Substitutions in a nanobody directed at the Reelin domain of Spondin-1

The target is the Reelin domain of mouse Spondin-1.

Target sequence: FSDETLDKVTKSEGYCSRILRAQGTRREGYTEFSLRVEGDPDFYKPGSSYRVTLSAAPPSYFRGFTLIALKENQEGDKEEDHAGTFQIIDEEETQFMSNCPVAVTESTPRRRTRIQVFWIAPPTGTGCVILKASIVQKRIIYFQDEGSLTKKLCEQDPTLDGVTDR

Starting nanobody (VHH) sequence, numbered sequentially: EVQLVESGGGLVQPGGSLTLSCAASGFTFSNSNMAWYRQAPGKKRELVAGISILGGTFYMDSVKGRFTISRDNAKNSVYLQMNSLRAEDTAVYYCATYLIYGSGSGYYTPRLKLWGQGTLVTVSS

A model of the two together, with the target as the first chain:
């Protein structure tokens, strides 16, 4: 396993904006990897925290990953394209990427099937945020950020807050 | 000088309570997410609870319902109220944060990790 591909993505002009693509095309029914937010919400409450899990279905595994949170319709070329803050749960598994501190990456190259972090949602006025992951399974095998490796959360409309509690 | 100083640790019986305090100095405390971690003998350091700059709290399942994190920005302090303590809660508890350099646009970049020296909590009969 090598970190070289992740380091290349974090060059100054491409500030944490590029996730290396896996060779080949994703096929129908790609369910080996998933990015999930606890409770599977469609909306976030500003300032609230959300448990985020990146997992592989056995017998699949991964050694490395990159996790970011982007404002909707942003490429991630700039620091301000990102929203919210990740909180590390287990420092032996996950860390902030040294070249791109808005991103979470693996602390070790060992095989794993699961990592967790908290995501602290941004203040009011940010709108929708897309959590995105990329997966490194073997030395040169990558998985691009597609449906199962993304999760979109939109800012909760204040007019809906608590209104439906019956 | 940038510091986090934990206090309030001690020896307590199972079922007992303790309040840990963490005093911060040398940085803008109100702009920092704060967390408590703990390290039990022979184990890795793990997250216990955290509190965001907006006051949102989060807890690991092992302490949810028993521990309460709070902050007082006027006193530059974060607290951990620990109730219904168990032997497995025995650990050195650390207050922690990443110092944040943000634009204020809802994006924050952690640049420097800061830990306190730790305070020992021992739960035994």
């Amino acid at each position: 396993f090598s970190d070289e591909t992740l380091d290349k993505v974090t060059k100054s002009e491409g500030y944490c904006s590029r996730i290396l693509r896996a060779q080949g095309t994703r096929r129908e029914g790609y369910t080996e990897f998933s990015l999930r937010v606890e409770g599977d919400p469609d909306f976030y409450k500003p300032g609230s925290s959300y448990r985020v899990t990146l997992s592989a279905a056995p017998p699949s595994y991964f050694r490395g990953f990159t996790l970011i949170a982007l404002k909707e319709n942003q490429e991630g070329d700039k620091e301000e394209d990102h929203a919210g803050t990740f909180q590390i749960i287990d420092e032996e598994e996950t860390q902030f990427m040294s070249n791109c501190p808005v991103a979470v990456t693996e602390s070790t190259p060992r095989r794993r099937t699961r990592i967790q972090v908290f995501w602290i949602a941004p203040p009011t006025g940010t709108g929708c945020v897309i959590l995105k992951a990329s997966i490194v399974q073997k030395r040169i095998i990558y998985f691009q950020d597609e449906g199962s490796l993304t999760k979109k959360l939109c800012e909760q409309d204040p007019t809906l807050d608590g209104v439906t509690d019956r | 000088e940038v510091q986090l100083v934990e206090s309030g640790g001690g020896l307590v019986q199972p079922g007992g309570s303790l309040t840990l305090s963490c005093a911060a100095s040398g940085f803008t405390f109100s702009n920092s997410n704060m967390a408590w971690y703990r390290q039990a003998p022979g184990k890795k350091r793990e997250l216990v609870a955290g509190i965001s700059i907006l006051g949102g709290t989060f807890y690991m399942d092992s302490v949810k319902g028993r521990f309460t994190i709070s902050r007082d920005n006027a006193k530059n302090s974060v607290y951990l109220q620990m109730n219904s303590l168990r032997a497995e809660d025995t650990a050195v508890y650390y207050c922690a944060t990443y110092l944040i350099y943000g634009s204020g646009s809802g994006y924050y970049t952690p640049r420097l990790k800061l830990w306190g020296q730790g305070t020992l909590v021992t739960v035994s009969s």

All structures and binding effects are predicted by computation, and none is measured experimentally.

The variant p.Tyr98Arg comes out far behind the starting sequence in the prediction. In the binder's CDR3, Tyr98 rests against target Phe96. Arginine keeps that contact and adds a hydrogen bond to the target's Pro101 backbone, while binder Tyr101 and Tyr107 gain bonds to target Glu79 and Lys11, respectively. These gains leave the setback unexplained.

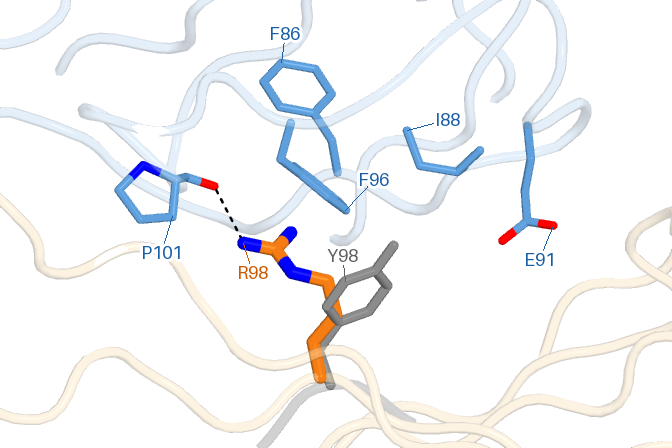
The p.Tyr98Arg site, with the old side chain gray, the new one orange, and target residues including Phe96 and Pro101 blue. Throughout, dashed lines are the polar contacts of just the one model drawn; the discussion ignores those that don't recur across predictions.

With p.Tyr107Arg, also in CDR3, predicted binding is much weaker. The tyrosine only grazes target Tyr15 and Glu79, yet the arginine variant cannot be placed reliably on the target, so its contacts offer no explanation.

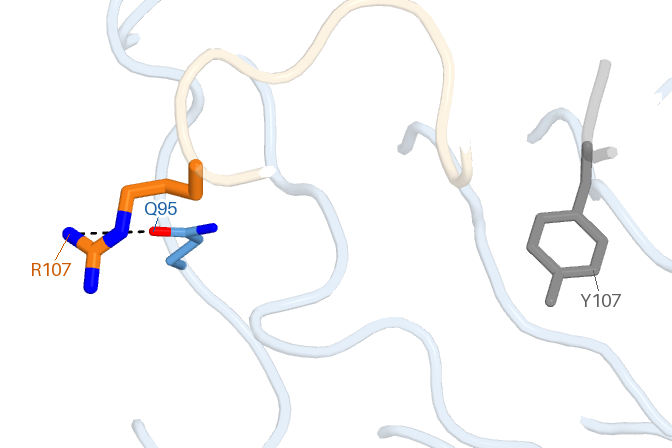
The p.Tyr107Arg site and target Gln95, with the old binder overlaid on the new pose.

The CDR2 substitution p.Phe58Tyr leaves predicted binding essentially unchanged. Either ring lies across target strand residues Ser49, Gln87, Phe118 and Ile120. The added hydroxyl bonds to Gln87, and the binder shifts and gains CDR3 contacts, with no net benefit.

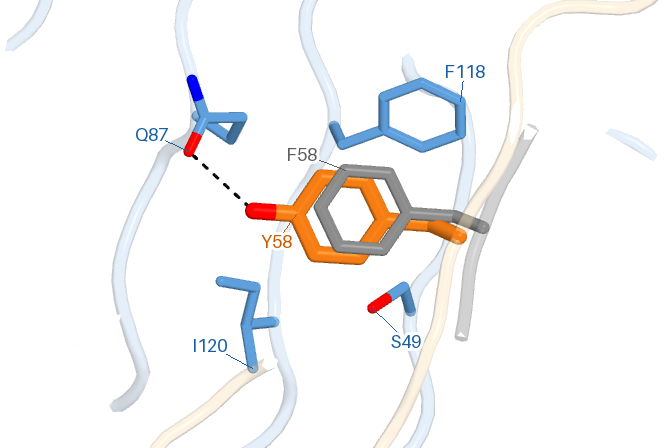
The p.Phe58Tyr site with target Ser49, Gln87, Phe118 and Ile120.

At the same position, p.Phe58Ile comes out ahead in the prediction and becomes the parent sequence. Isoleucine touches the same target residues as phenylalanine. This partly hydrophobic patch apparently needs no aromatic partner, and a branched side chain may fit it more comfortably, although the contacts do not establish that.

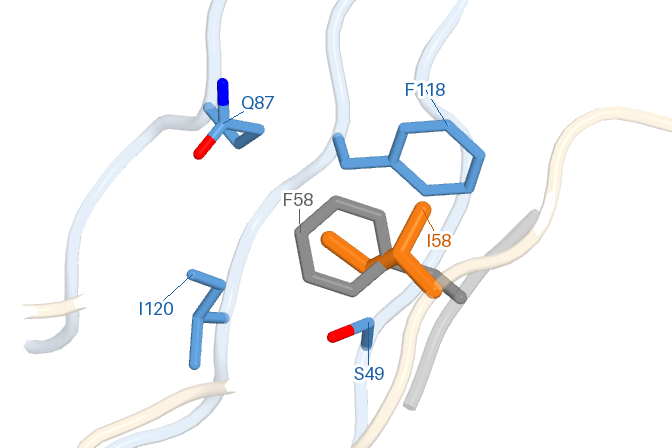
Target Ser49, Gln87, Phe118 and Ile120 around p.Phe58Ile.

In CDR1, p.Asn33Ser makes predicted binding much weaker. Binder Asn33 lies against target Ile120, whereas the serine variant has no dependable pose. The shorter side chain may fail to reach Ile120.

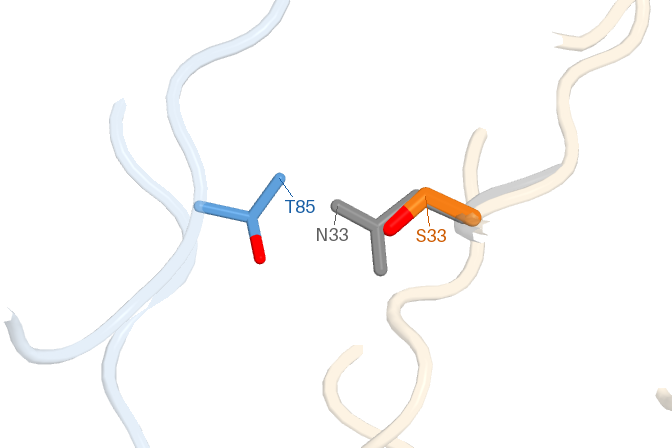
The p.Asn33Ser site and target Thr85, with the old binder overlaid on the new pose.

The combination p.Ala35Thr + p.Tyr98Phe + p.Tyr107Lys falls behind in the prediction. Binder position 35 still just brushes target Gln87, and position 98 still meets Phe96. In this parent, Tyr107 contacts target Glu79, Glu80 and Val102 and bonds to the Glu79 backbone; lysine instead lies against Asp77, with a main-chain bond to Glu79. The pose shifts and, despite some new contacts, loses the backbone bond between binder Leu47 and target Ile89 and some CDR2 packing. Those losses may matter, but no single substitution can be blamed.

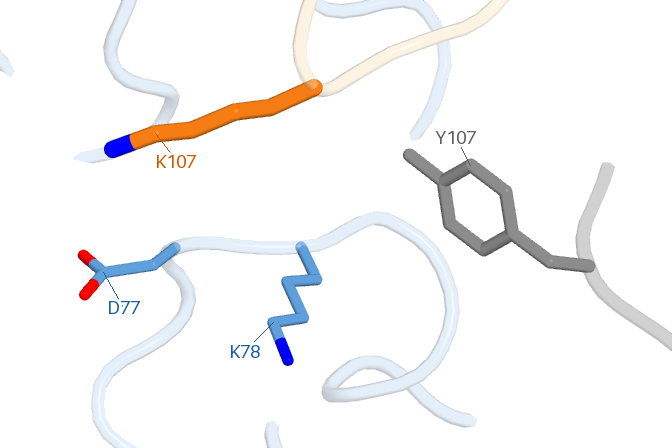
The p.Tyr107Lys site and target Asp77 and Lys78, with the old binder overlaid on the new pose.

For p.Ile58Trp + p.Tyr107Lys + p.Pro110Phe, predicted binding is much weaker. In the parent, Ile58 covers the patch around target Phe118, Tyr107 engages Glu79, and Pro110 sits against Phe96 and Pro101. The variant's placement is uncertain. Crowding by the larger rings or loss of proline's constraint on CDR3 could contribute, but the effects cannot be separated.

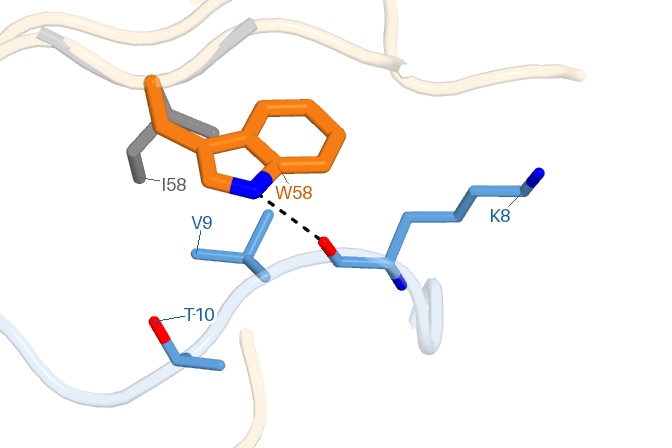
The p.Ile58Trp site and target Lys8, Val9 and Thr10, with the old binder overlaid on the new pose.

The variant p.Ile53Ser + p.Ile58Phe + p.Tyr107Arg comes out ahead in the prediction and is the new parent sequence. The restored Phe58 covers the same patch as isoleucine. Binder Arg107 trades the tyrosine's packing for contact with target Asp77 and Lys78, forming a salt bridge to Asp77 and hydrogen bonds to the Asp77 and Glu79 backbones. A positive side chain plausibly suits this acidic stretch. Binder Tyr108 gains contacts with target Cys16, Lys78 and Glu79, while binder Thr109 and Pro110 lose packing around target Pro101.

Neither residue at CDR2 position 53 touches the target consistently. Yet Ser53 is the only difference from the earlier p.Tyr107Arg variant, which fares far worse in the prediction. Serine therefore appears to help indirectly in this background, perhaps through loop conformation.

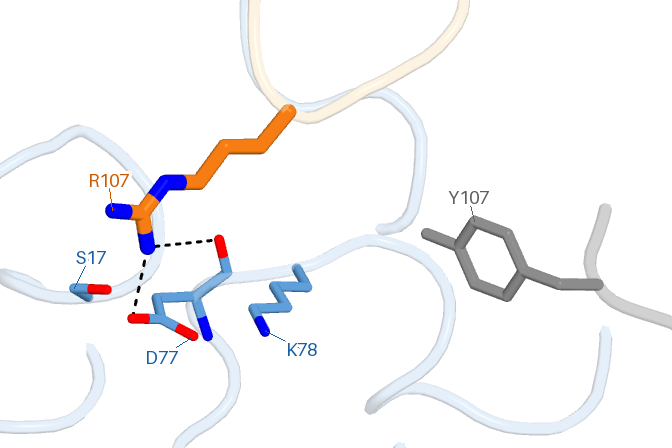
The p.Tyr107Arg site and target Ser17, Asp77 and Lys78, with the old binder overlaid on the new pose.

Applied to this parent, p.Tyr98Arg gives stronger predicted binding and is carried forward. Arginine preserves the tyrosine's contact with target Phe96 and also reaches Pro101, lying against it and donating a hydrogen bond to its backbone. The same bond accompanies a large setback in the starting background, so the benefit seems to depend on context, possibly the rearranged CDR3.

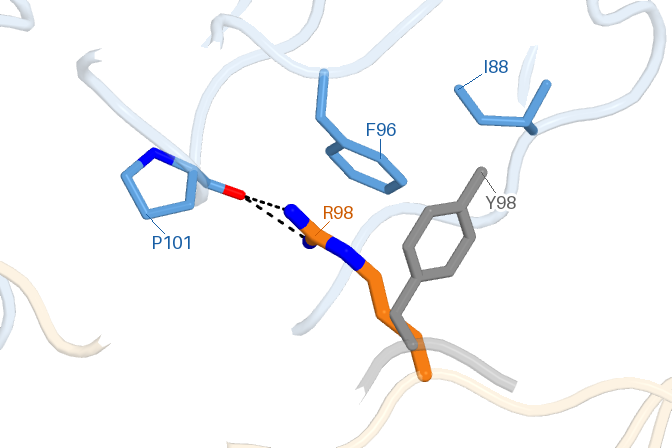
The p.Tyr98Arg site with target Ile88, Phe96 and Pro101.

The CDR3 variant p.Lys113Tyr is about level with the parent in the prediction and is not retained. A salt bridge to target Glu91 gives way to glancing contacts with Ile88 and Phe96, suggesting that this charge pair is dispensable.

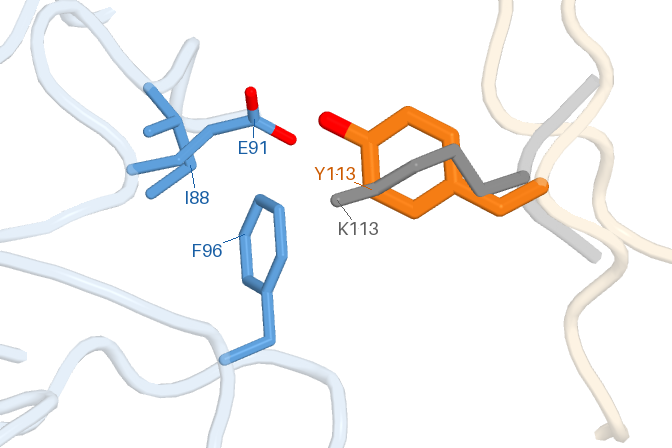
Target Ile88, Glu91 and Phe96 around p.Lys113Tyr.

With p.Arg111Met, predicted binding is weaker. Arg111 in CDR3 forms a salt bridge with target Glu79, whereas the neutral methionine settles against Pro101. The bridge from binder Lys113 to target Glu91 also disappears. Added packing by binder Arg107 and Tyr108 apparently cannot make up for the lost charge pairing.

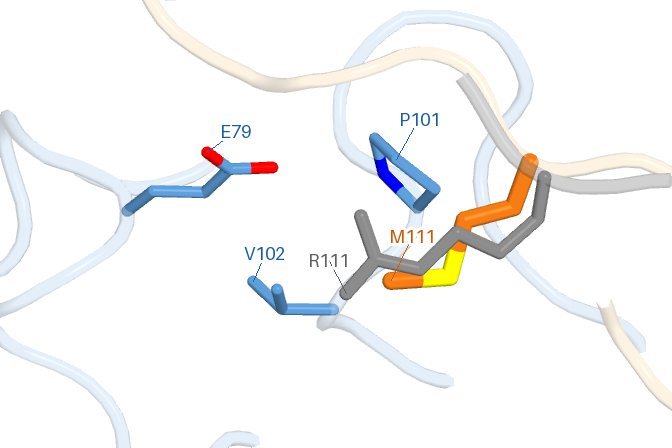
The p.Arg111Met site with target Glu79, Pro101 and Val102.

The combination p.Asn33Ile + p.Arg107Gln + p.Tyr108Gln lands far behind in the prediction. In the parent, Asn33 touches target Ile120 and Arg107 bonds to the Asp77 backbone. Binder Tyr108 nestles among target Tyr15, Cys16, Lys78, Glu79, His82, Cys100, Pro101 and Val102, and bonds to the Gly76 backbone. No trustworthy pose emerges for the variant. Removing so well enclosed a ring is a plausible cause, though the other substitutions may share responsibility.

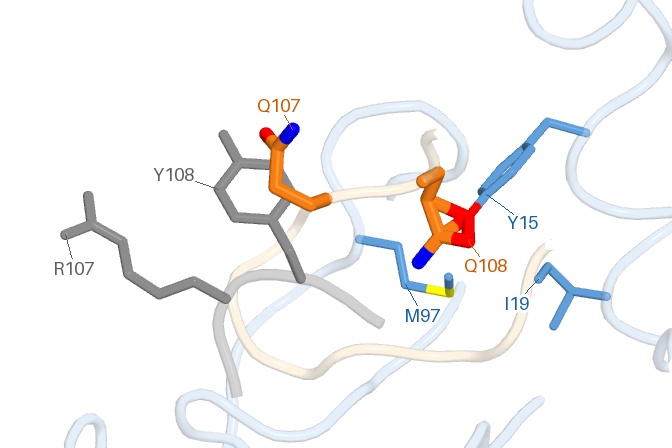
The p.Arg107Gln + p.Tyr108Gln sites and target Tyr15, Ile19 and Met97, with the old binder overlaid on the new pose.

The CDR1 substitution p.Ala35Asn makes little difference to predicted binding, and the parent stands. Alanine scarcely reaches target Gln87, while the longer amide hydrogen-bonds to it. Among other changes, binder Tyr37 loses its bond to the target's Ile88 backbone, so gains and losses may cancel.

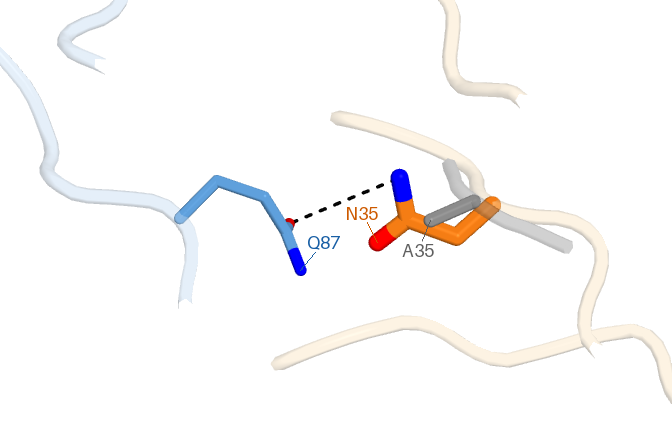
The p.Ala35Asn site with target Gln87.

The charge reversal p.Arg98Glu comes out behind in the prediction. Glutamate still touches target Phe96 but loses arginine's packing and hydrogen bond at Pro101, consistent with its lack of a side-chain donor. CDR3 gains some contacts elsewhere, but binder Thr109 and Arg111 both lose their links to target Glu79, which may add to the cost.

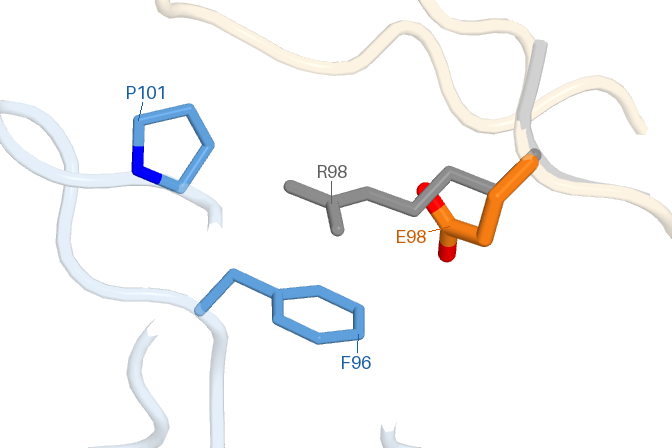
The p.Arg98Glu site with target Phe96 and Pro101.

The best design overall is p.Ile53Ser + p.Tyr98Arg + p.Tyr107Arg relative to the start. Its predicted binding is much stronger than that of the starting sequence, and its interface is modelled with confidence.

Final sequence: EVQLVESGGGLVQPGGSLTLSCAASGFTFSNSNMAWYRQAPGKKRELVAGISSLGGTFYMDSVKGRFTISRDNAKNSVYLQMNSLRAEDTAVYYCATRLIYGSGSGRYTPRLKLWGQGTLVTVSS

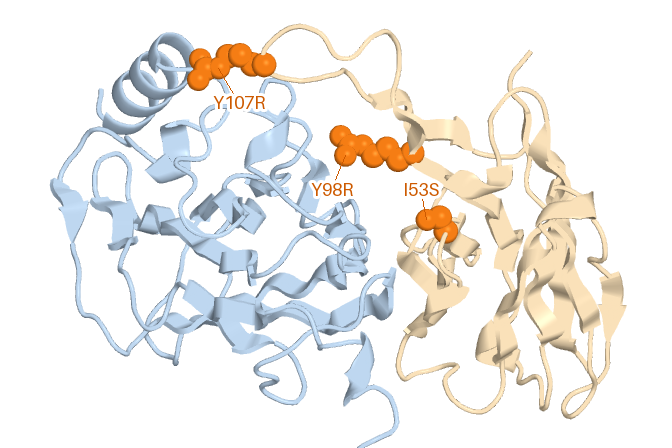
The whole final complex, with the target pale blue, the binder pale orange, and side chains that differ from the start as orange spheres.

On the target's strands and adjoining loops, the predictions favor hydrophobic cover of Ile89, Phe118 and Ile120, supplied by binder Leu47, Met60 and phenylalanine or isoleucine at 58. Binder Asn33 is best kept beside target Ile120. Framework Tyr37 provides hydrogen bonds to target Gln87 and Ile88, and framework Lys44 and Arg45 pair with target Asp90 and Glu91, although these framework positions are untested.

In CDR3, the predictions favor arginine at 111 opposite target Glu79 and, with serine at 53 in CDR2, arginines at 107 and 98 that reach the target backbone at Asp77 and Pro101. The enclosed ring of binder Tyr108 also appears worth preserving. The predictions argue against serine at 33, a negative charge at 98 and loss of the positive charge at 111, and they give no clear reward for an extra hydrogen bond to target Gln87.